# Nanobody mutations at the surface of a SnoaL-like protein

The nanobody covers a largely hydrophobic surface of a SnoaL-like domain-containing protein from Actinomycetes, formed by strands rich in aromatic residues and the neighboring loops and helices. All structures and outcomes here are computed rather than measured, so each statement about binding is a prediction drawn from a modeled interface.

Target sequence: MTTLEQRLQRLEDLEAIRALDAKYCRVLDDGEWAALVDLFTSDGEFIGLSRARGHEELLAFFSGLAEGGLTAFWHHVTNLEIDLDGDTASVRSFLWQPCVLHGVPHVAAGRYRDTVTRAGGRWRYRTKQVLFHYFAPLSEGWGDGVFTLDAARATHPRHQ

Starting nanobody: EVQLVESGGGLVKPGGSLRLSCAASGFTLGSSAMAWFRQAPGKEREFVSAINIFGKTEYADSVKGRFTISRDNAKNSLYLQMNSLRAEDTAVYYCAAKRVLGIDVSPENVDVWGQGTLVTVSS

Predicted complex (target, then binder):
Amino acid sequence: MTTLEQRLQRLEDLEAIRALDAKYCRVLDDGEWAALVDLFTSDGEFIGLSRARGHEELLAFFSGLAEGGLTAFWHHVTNLEIDLDGDTASVRSFLWQPCVLHGVPHVAAGRYRDTVTRAGGRWRYRTKQVLFHYFAPLSEGWGDGVFTLDAARATHPRHQ
Amino acid sequence: EVQLVESGGGLVKPGGSLRLSCAASGFTLGSSAMAWFRQAPGKEREFVSAINIFGKTEYADSVKGRFTISRDNAKNSLYLQMNSLRAEDTAVYYCAAKRVLGIDVSPENVDVWGQGTLVTVSS
């Protein structure tokens, strides 16, 4: 049987995880690198356009994005599915991201597959993984093999 | 139509050099993870080198220090400078593009293959 306190805690955890994703997008898009890295556990890992583990590597990766040519981006994350299990959760979501790479407007579409954990009353990313099934100049449009059912399945493997 | 076309293969003596080129058409090369693979007769296709959209490079241990991957986004082209060539480098070299980002480049994840260019290292 589920107590009122357990039900309230579950709702608070779900809302806190949604707020974590919203804060991630804001601090990333605004270039607040220290605040962004603080959203990860001390051994937290980002897996995406590159791989970084732990706060030192995360800070170096994110703070280096402009030097790598990715100078502006706007993350729009939607369709959150949260599988909460005590102090951990799996979070799946969609990403739509206009950005500028090498001075050229780009659009990215992809999926997040995250693991988050609560410690000391705060939820943080243990793993944040993004898979892009589209990342191309805006002028290029959608070509063959992009946004097909098979391409979407290839970039969104089942969680195991 | 999305295409990759390799060139620059040929016959070279051990210790020699070759520069392979790969021209991309129908997509923007700089927005993709790019790689070189090779396949020797009777062997499986193996990873040689990769370059990501930020210009960060990766090399197989067997070629590290001898081969250099590079690209020219303005020419929409990928290159492989091969120095200190050995007989075991004899293979068909393939240019590969991975347009789906966020996973490692491997033969099963490549979206576009070139036709290959033959490199023969022989006395």

Residues are numbered sequentially along each chain, not by an antibody scheme. Initially, binder CDR1 meets target His106, Pro137 and Glu140, CDR2 lies against a leucine-rich patch around target Leu49, and CDR3 runs beside target Phe132. Each mutant is built from and compared with the incumbent, the best design so far.

## G30Y+I103K

Predicted affinity increases with G30Y+I103K. In CDR1, Gly30 only grazes the target, whereas Tyr30 rests against target His102 and His106. In CDR3, Lys103 reaches target Leu131, where Ile103 has no stable contact. Either gain in packing could account for the result, and both mutations are carried forward.

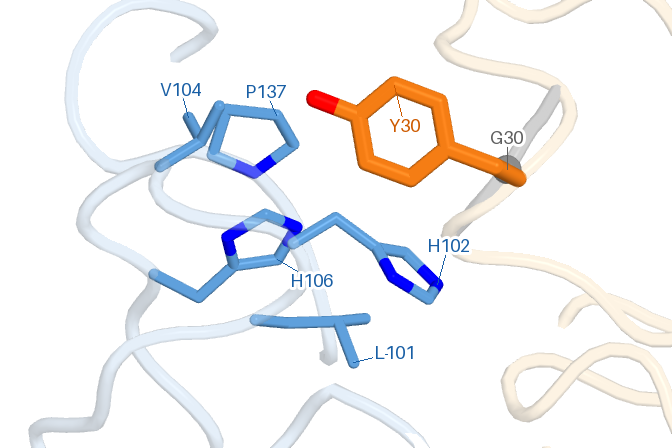
G30Y near target His102 and His106, with the old side chain gray, the new one orange and target residues blue. Only one of the repeated predictions is pictured each time, with dashes for its possible hydrogen bonds; the text follows the consensus of the predictions, so the two can differ.

## I53N+L101S+D104Y

I53N+L101S+D104Y is a far poorer predicted binder and cannot be placed reliably on the target. In the incumbent, binder Ile53 contacts target Leu49, Leu101 and Phe135, while the binder's own Leu101 contacts target Leu49, Phe132 and Phe135. Small polar replacements probably suit this hydrophobic surface badly, although Tyr104, near target Arg51, may contribute.

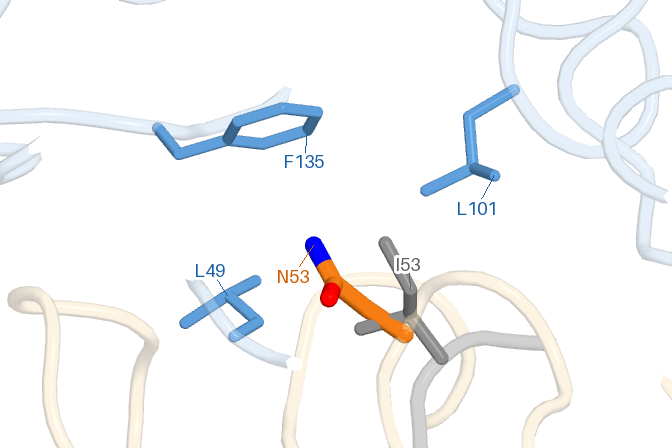
I53N beside target Leu49, Leu101 and Phe135.

## F54L+V100W+L101P+K103V

F54L+V100W+L101P+K103V is predicted to be beneficial. Where Val100 makes only glancing contact, Trp100 spreads across target Phe132, His133, Tyr134, Phe135 and Val146 and hydrogen-bonds to the His133 backbone. Pro101 retains the leucine's packing but loses its backbone hydrogen bond with target Phe132.

Val103 leaves target Leu131 for Ser50 and Arg51 and pairs its backbone with target Gly48. In CDR2, Leu54 adds target Phe61, and the unchanged Asn52 gains hydrogen bonds to target Leu49 and Ser50. The broader CDR3 footprint is a plausible cause, though no mutation is isolated. This mutant becomes the incumbent.

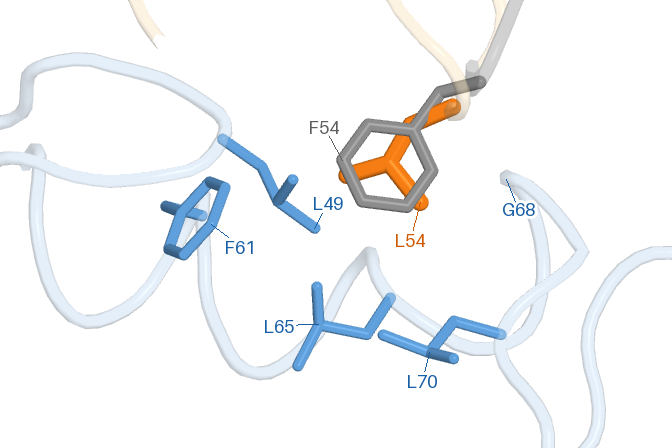
F54L among target Leu49, Phe61, Leu65, Gly68 and Leu70.

## T28K+N52F+L54W+W100S

Predicted affinity decreases sharply with T28K+N52F+L54W+W100S. Lys28 loses the threonine's hydrogen bonds to target Glu140, and Phe52 loses those of the asparagine. Trp54 leaves the target leucines and lies against Ser50 and Gly68, suggesting that it is too bulky for the patch. Ser100 bonds to the backbone of target Phe132 but supplies none of the indole's packing.

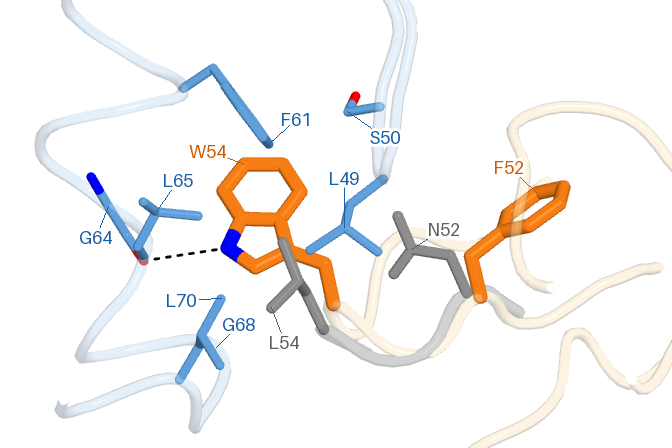
L54W and N52F near target Leu49, Ser50, Leu65 and Gly68.

## T28N+V103W

T28N+V103W yields a poorer predicted binder. Asn28 still engages target Pro137 and Glu140 but loses the backbone hydrogen bond to the latter. Trp103 keeps the valine's contacts and adds target Ile47. Losses elsewhere may outweigh that gain, including the salt bridge between binder Asp104 and target Arg51.

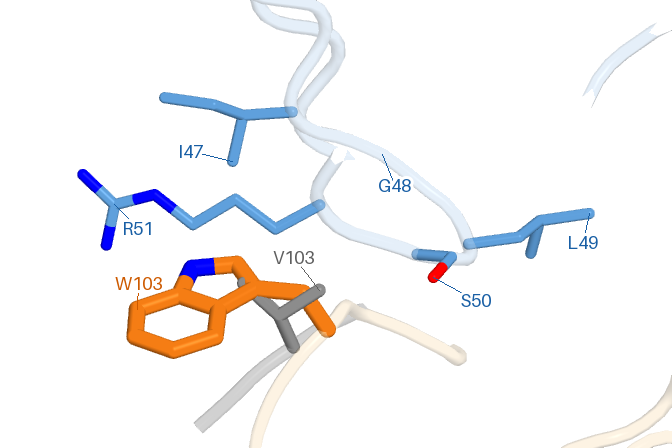
V103W alongside target Ile47, Gly48, Ser50 and Arg51.

## S31N+L54Y

The pair S31N+L54Y is predicted to be strongly deleterious, and no dependable complex emerges. The incumbent's Ser31 hydrogen-bonds to target His106, and its Leu54 sits in the leucine-rich patch. Burying a tyrosine hydroxyl there could be costly, but this remains conjecture.

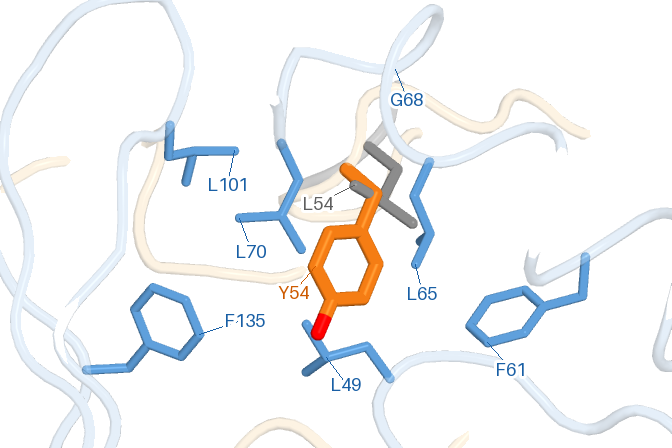
L54Y with target Leu49, Phe61, Leu65 and Leu70.

## L54F+W100F

With L54F+W100F, predicted affinity decreases. Phe54 touches the same target residues as Leu54. Phe100 preserves much of the tryptophan's packing but loses target Phe135 and, lacking a ring NH, the hydrogen bond to the target His133 backbone. Position 100 is thus the likelier cause.

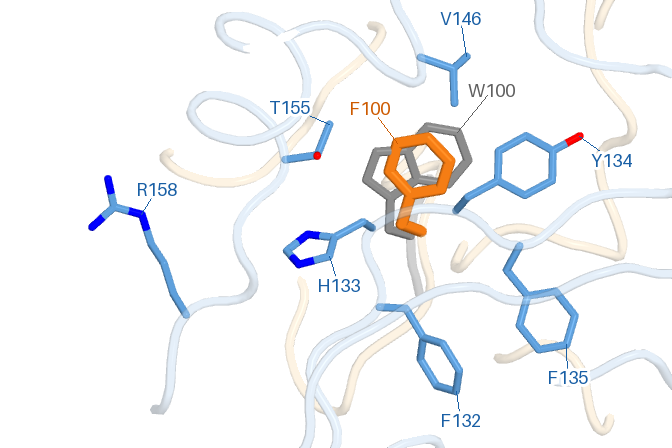
W100F against target Phe132, His133, Tyr134, Phe135 and Val146.

## T28V+S31H+W100M+P101W

T28V+S31H+W100M+P101W is a much poorer predicted binder, with no trustworthy placement. The mutations remove side chains that hydrogen-bond to target Glu140, His106 and His133, and put a large indole where proline fits against target Leu49 and Phe132. Their separate effects cannot be resolved.

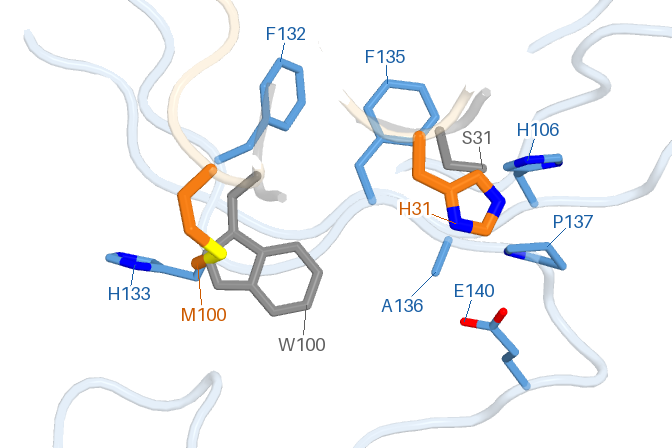
W100M and S31H near target His106, His133, Phe135 and Pro137.

## S31N+I53L+W100I+V103G

The combination S31N+I53L+W100I+V103G is predicted to be deleterious. Asn31 maintains a hydrogen bond to target His106 and adds packing there. However, Leu53 loses target Phe135, Ile100 reaches only target Phe132 and His133, and Gly103 merely brushes target Gly48. Thinner packing across CDR2 and CDR3 probably explains the decline.

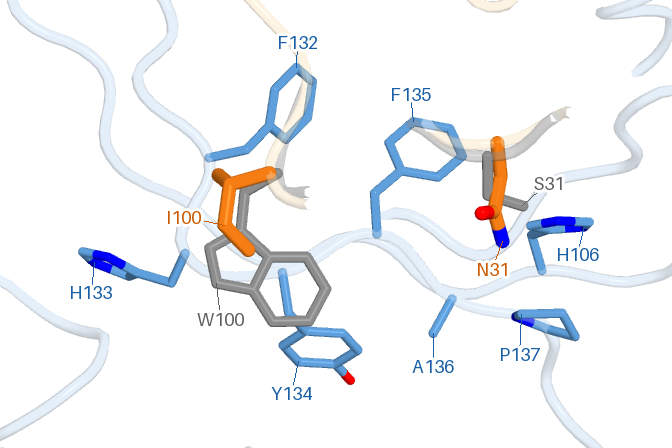
W100I and S31N with target His106, Phe132, His133 and Phe135.

## Y30H+S31G+P101A+V103W

Y30H+S31G+P101A+V103W causes a large decrease in predicted affinity and leaves the binding orientation uncertain. Gly31 lacks a hydroxyl for target His106, and Ala101 offers less surface than proline to target Leu49 and Phe132. These are possible causes, but effects of His30 and Trp103 cannot be excluded.

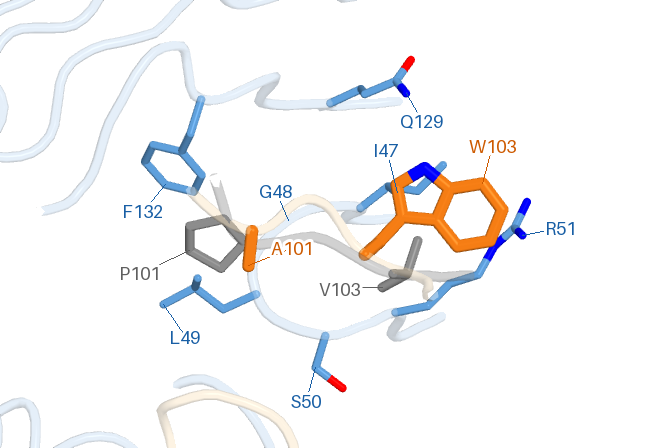
V103W and P101A near target Gly48, Leu49, Arg51 and Phe132.

## A33V+N52D+G55N

A33V+N52D+G55N is a better predicted binder. Position 33 makes no stable target contact before or after, and Asn55 only skims target Gly68 and His102. Asp52 gives up the hydrogen bonds to target Leu49 and Ser50, while binder Leu54 loses target Leu65 and Leu70. These contacts do not explain the improvement. All three mutations pass into the new incumbent.

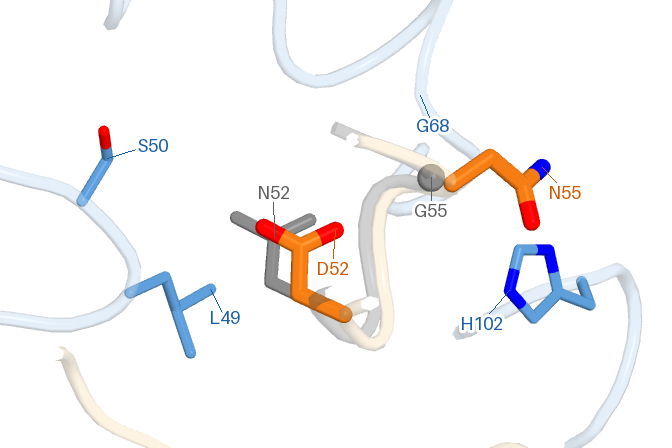
N52D and G55N beside target Leu49, Ser50, Gly68 and His102.

## T28V+P101I

Predicted affinity decreases steeply for T28V+P101I. Val28 keeps the backbone hydrogen bond to target Glu140 but cannot make the hydroxyl's bond. Ile101 holds target Phe132 while losing Leu49 and Phe135. Binder Trp100 and Val103 also lose their hydrogen bonds to the target backbone, suggesting that the β-branched isoleucine displaces CDR3.

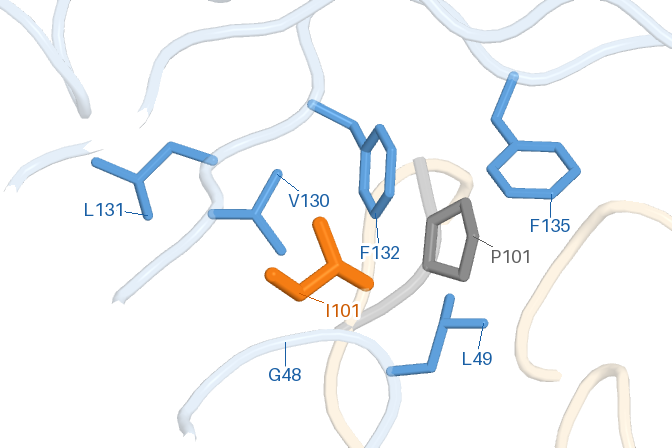
P101I near target Gly48, Leu49, Phe132 and Phe135.

## S31T+L54F+W100A

S31T+L54F+W100A is predicted to be highly deleterious. Thr31 trades the hydrogen bond to target His106 for packing, and Phe54 recovers target Leu65 and Leu70. Ala100 scarcely reaches target Phe132, and the gains in CDR2 apparently cannot offset the lost indole contacts and hydrogen bonds.

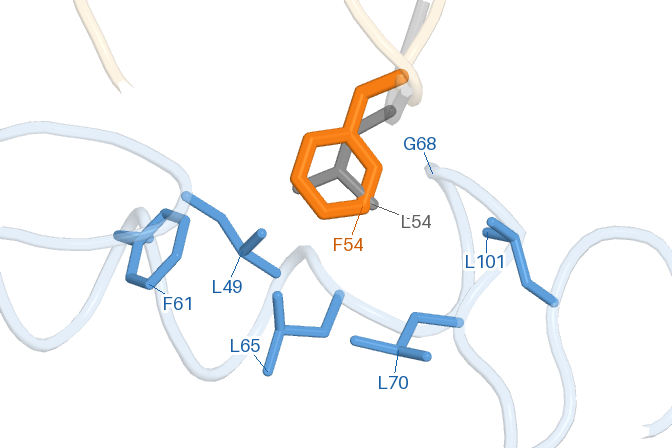
L54F among target Leu49, Leu65, Gly68 and Leu70.

## Y30G+L54F+W100A+V103G

Y30G+L54F+W100A+V103G gives a far poorer predicted binder. Phe54 again extends across the leucine-rich patch, but Gly30 loses target His102 and Ala100 retains only target Phe132. Gly103 preserves backbone pairing with target Gly48 without packing against Ser50 or Arg51. The combined loss of side-chain surface is the likely cause.

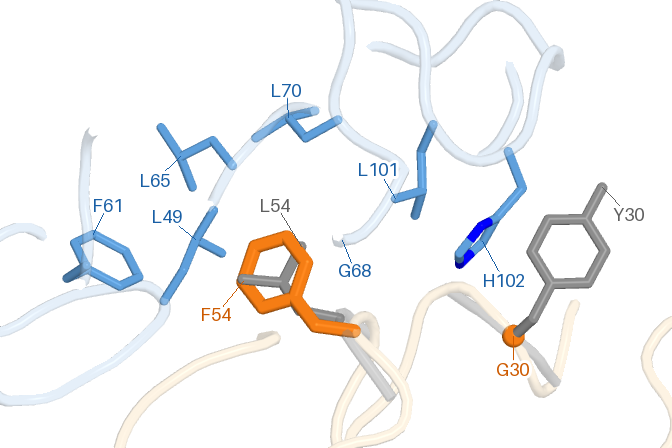
L54F and Y30G with target Leu49, Leu65, Leu70 and His102.

## W100V+P101L

W100V+P101L, which restores the starting residues at these positions, is predicted to be roughly neutral. Binder Leu101 covers the same target residues as proline, while Val100 leaves the aromatic strand for target Thr155. The backbone bond to target Gly48 and the salt bridge to target Arg51 also disappear. The contacts do not explain why these losses cost so little. The incumbent is retained.

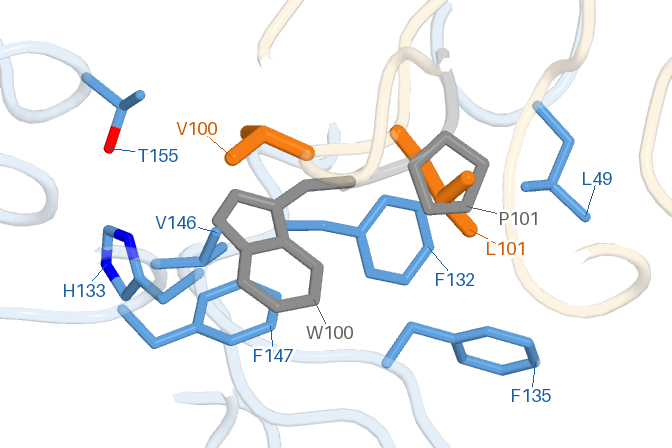
W100V and P101L near target Leu49, Phe132, Phe135 and Thr155.

## L54F+W100A+P101L+V103I

Predicted affinity decreases greatly with L54F+W100A+P101L+V103I. Phe54 adds target Leu65 and Leu70, and binder Leu101 regains backbone pairing with target Phe132. Ala100, however, is almost out of contact, and Ile103 shifts from target Gly48, Ser50 and Arg51 to Leu131. Weakening CDR3 on both sides of position 101 plausibly outweighs the gains.

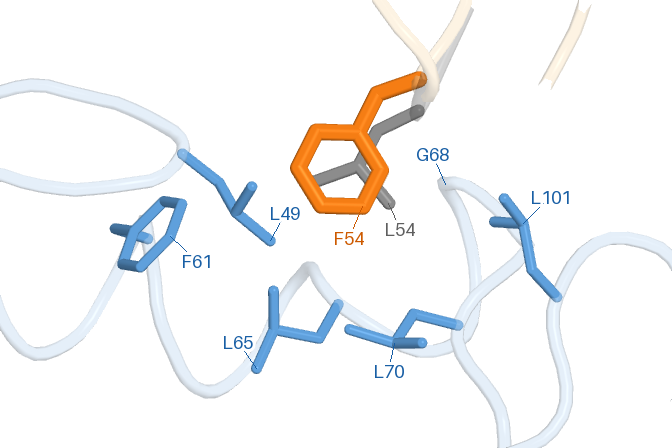
L54F beside target Leu49, Phe61, Leu65 and Leu70.

## The final design and what the target favors

The best design is the incumbent established by A33V+N52D+G55N. Relative to the start, it carries G30Y+A33V+N52D+F54L+G55N+V100W+L101P+I103V and is a far better predicted binder. Its interface, modeled with moderate confidence, also includes a salt bridge from binder Arg99 to target Glu140 and a hydrogen bond from framework Arg71 to target His102.

Final nanobody: EVQLVESGGGLVKPGGSLRLSCAASGFTLYSSVMAWFRQAPGKEREFVSAIDILNKTEYADSVKGRFTISRDNAKNSLYLQMNSLRAEDTAVYYCAAKRWPGVDVSPENVDVWGQGTLVTVSS

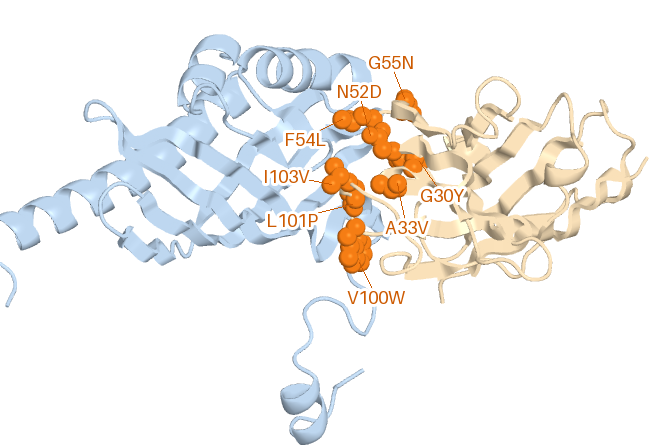
The final complex, with the target pale blue, the binder pale orange and side chains that differ from the start as orange spheres.

The predictions favor a hydrophobic center bordered by polar contacts, although preferences at single positions are inferred from combined mutations. In CDR3, they favor Trp100 on the target's aromatic strand, Pro101 against target Leu49 and Phe132, Val103 beside target Gly48, and Asp104 opposite target Arg51. Tryptophan is not indispensable, since binder Val100 with Leu101 fares about as well. In CDR2, the aliphatic Ile53 and Leu54 suit the target's leucines, and Val33 in CDR1 is favored together with Asp52 and Asn55 for reasons that remain unclear. CDR1 also contributes the small hydroxyl side chains Thr28 and Ser31 for target Glu140 and His106, and the aromatic Tyr30 for target His102.

The binder changes to avoid are those that accompany lower predicted affinity: replacing Thr28 or Ser31, small polar residues at 53, 100 or 101, alanine at 100, tryptophan or tyrosine at 54, isoleucine or tryptophan at 101, and glycine or tryptophan at 103.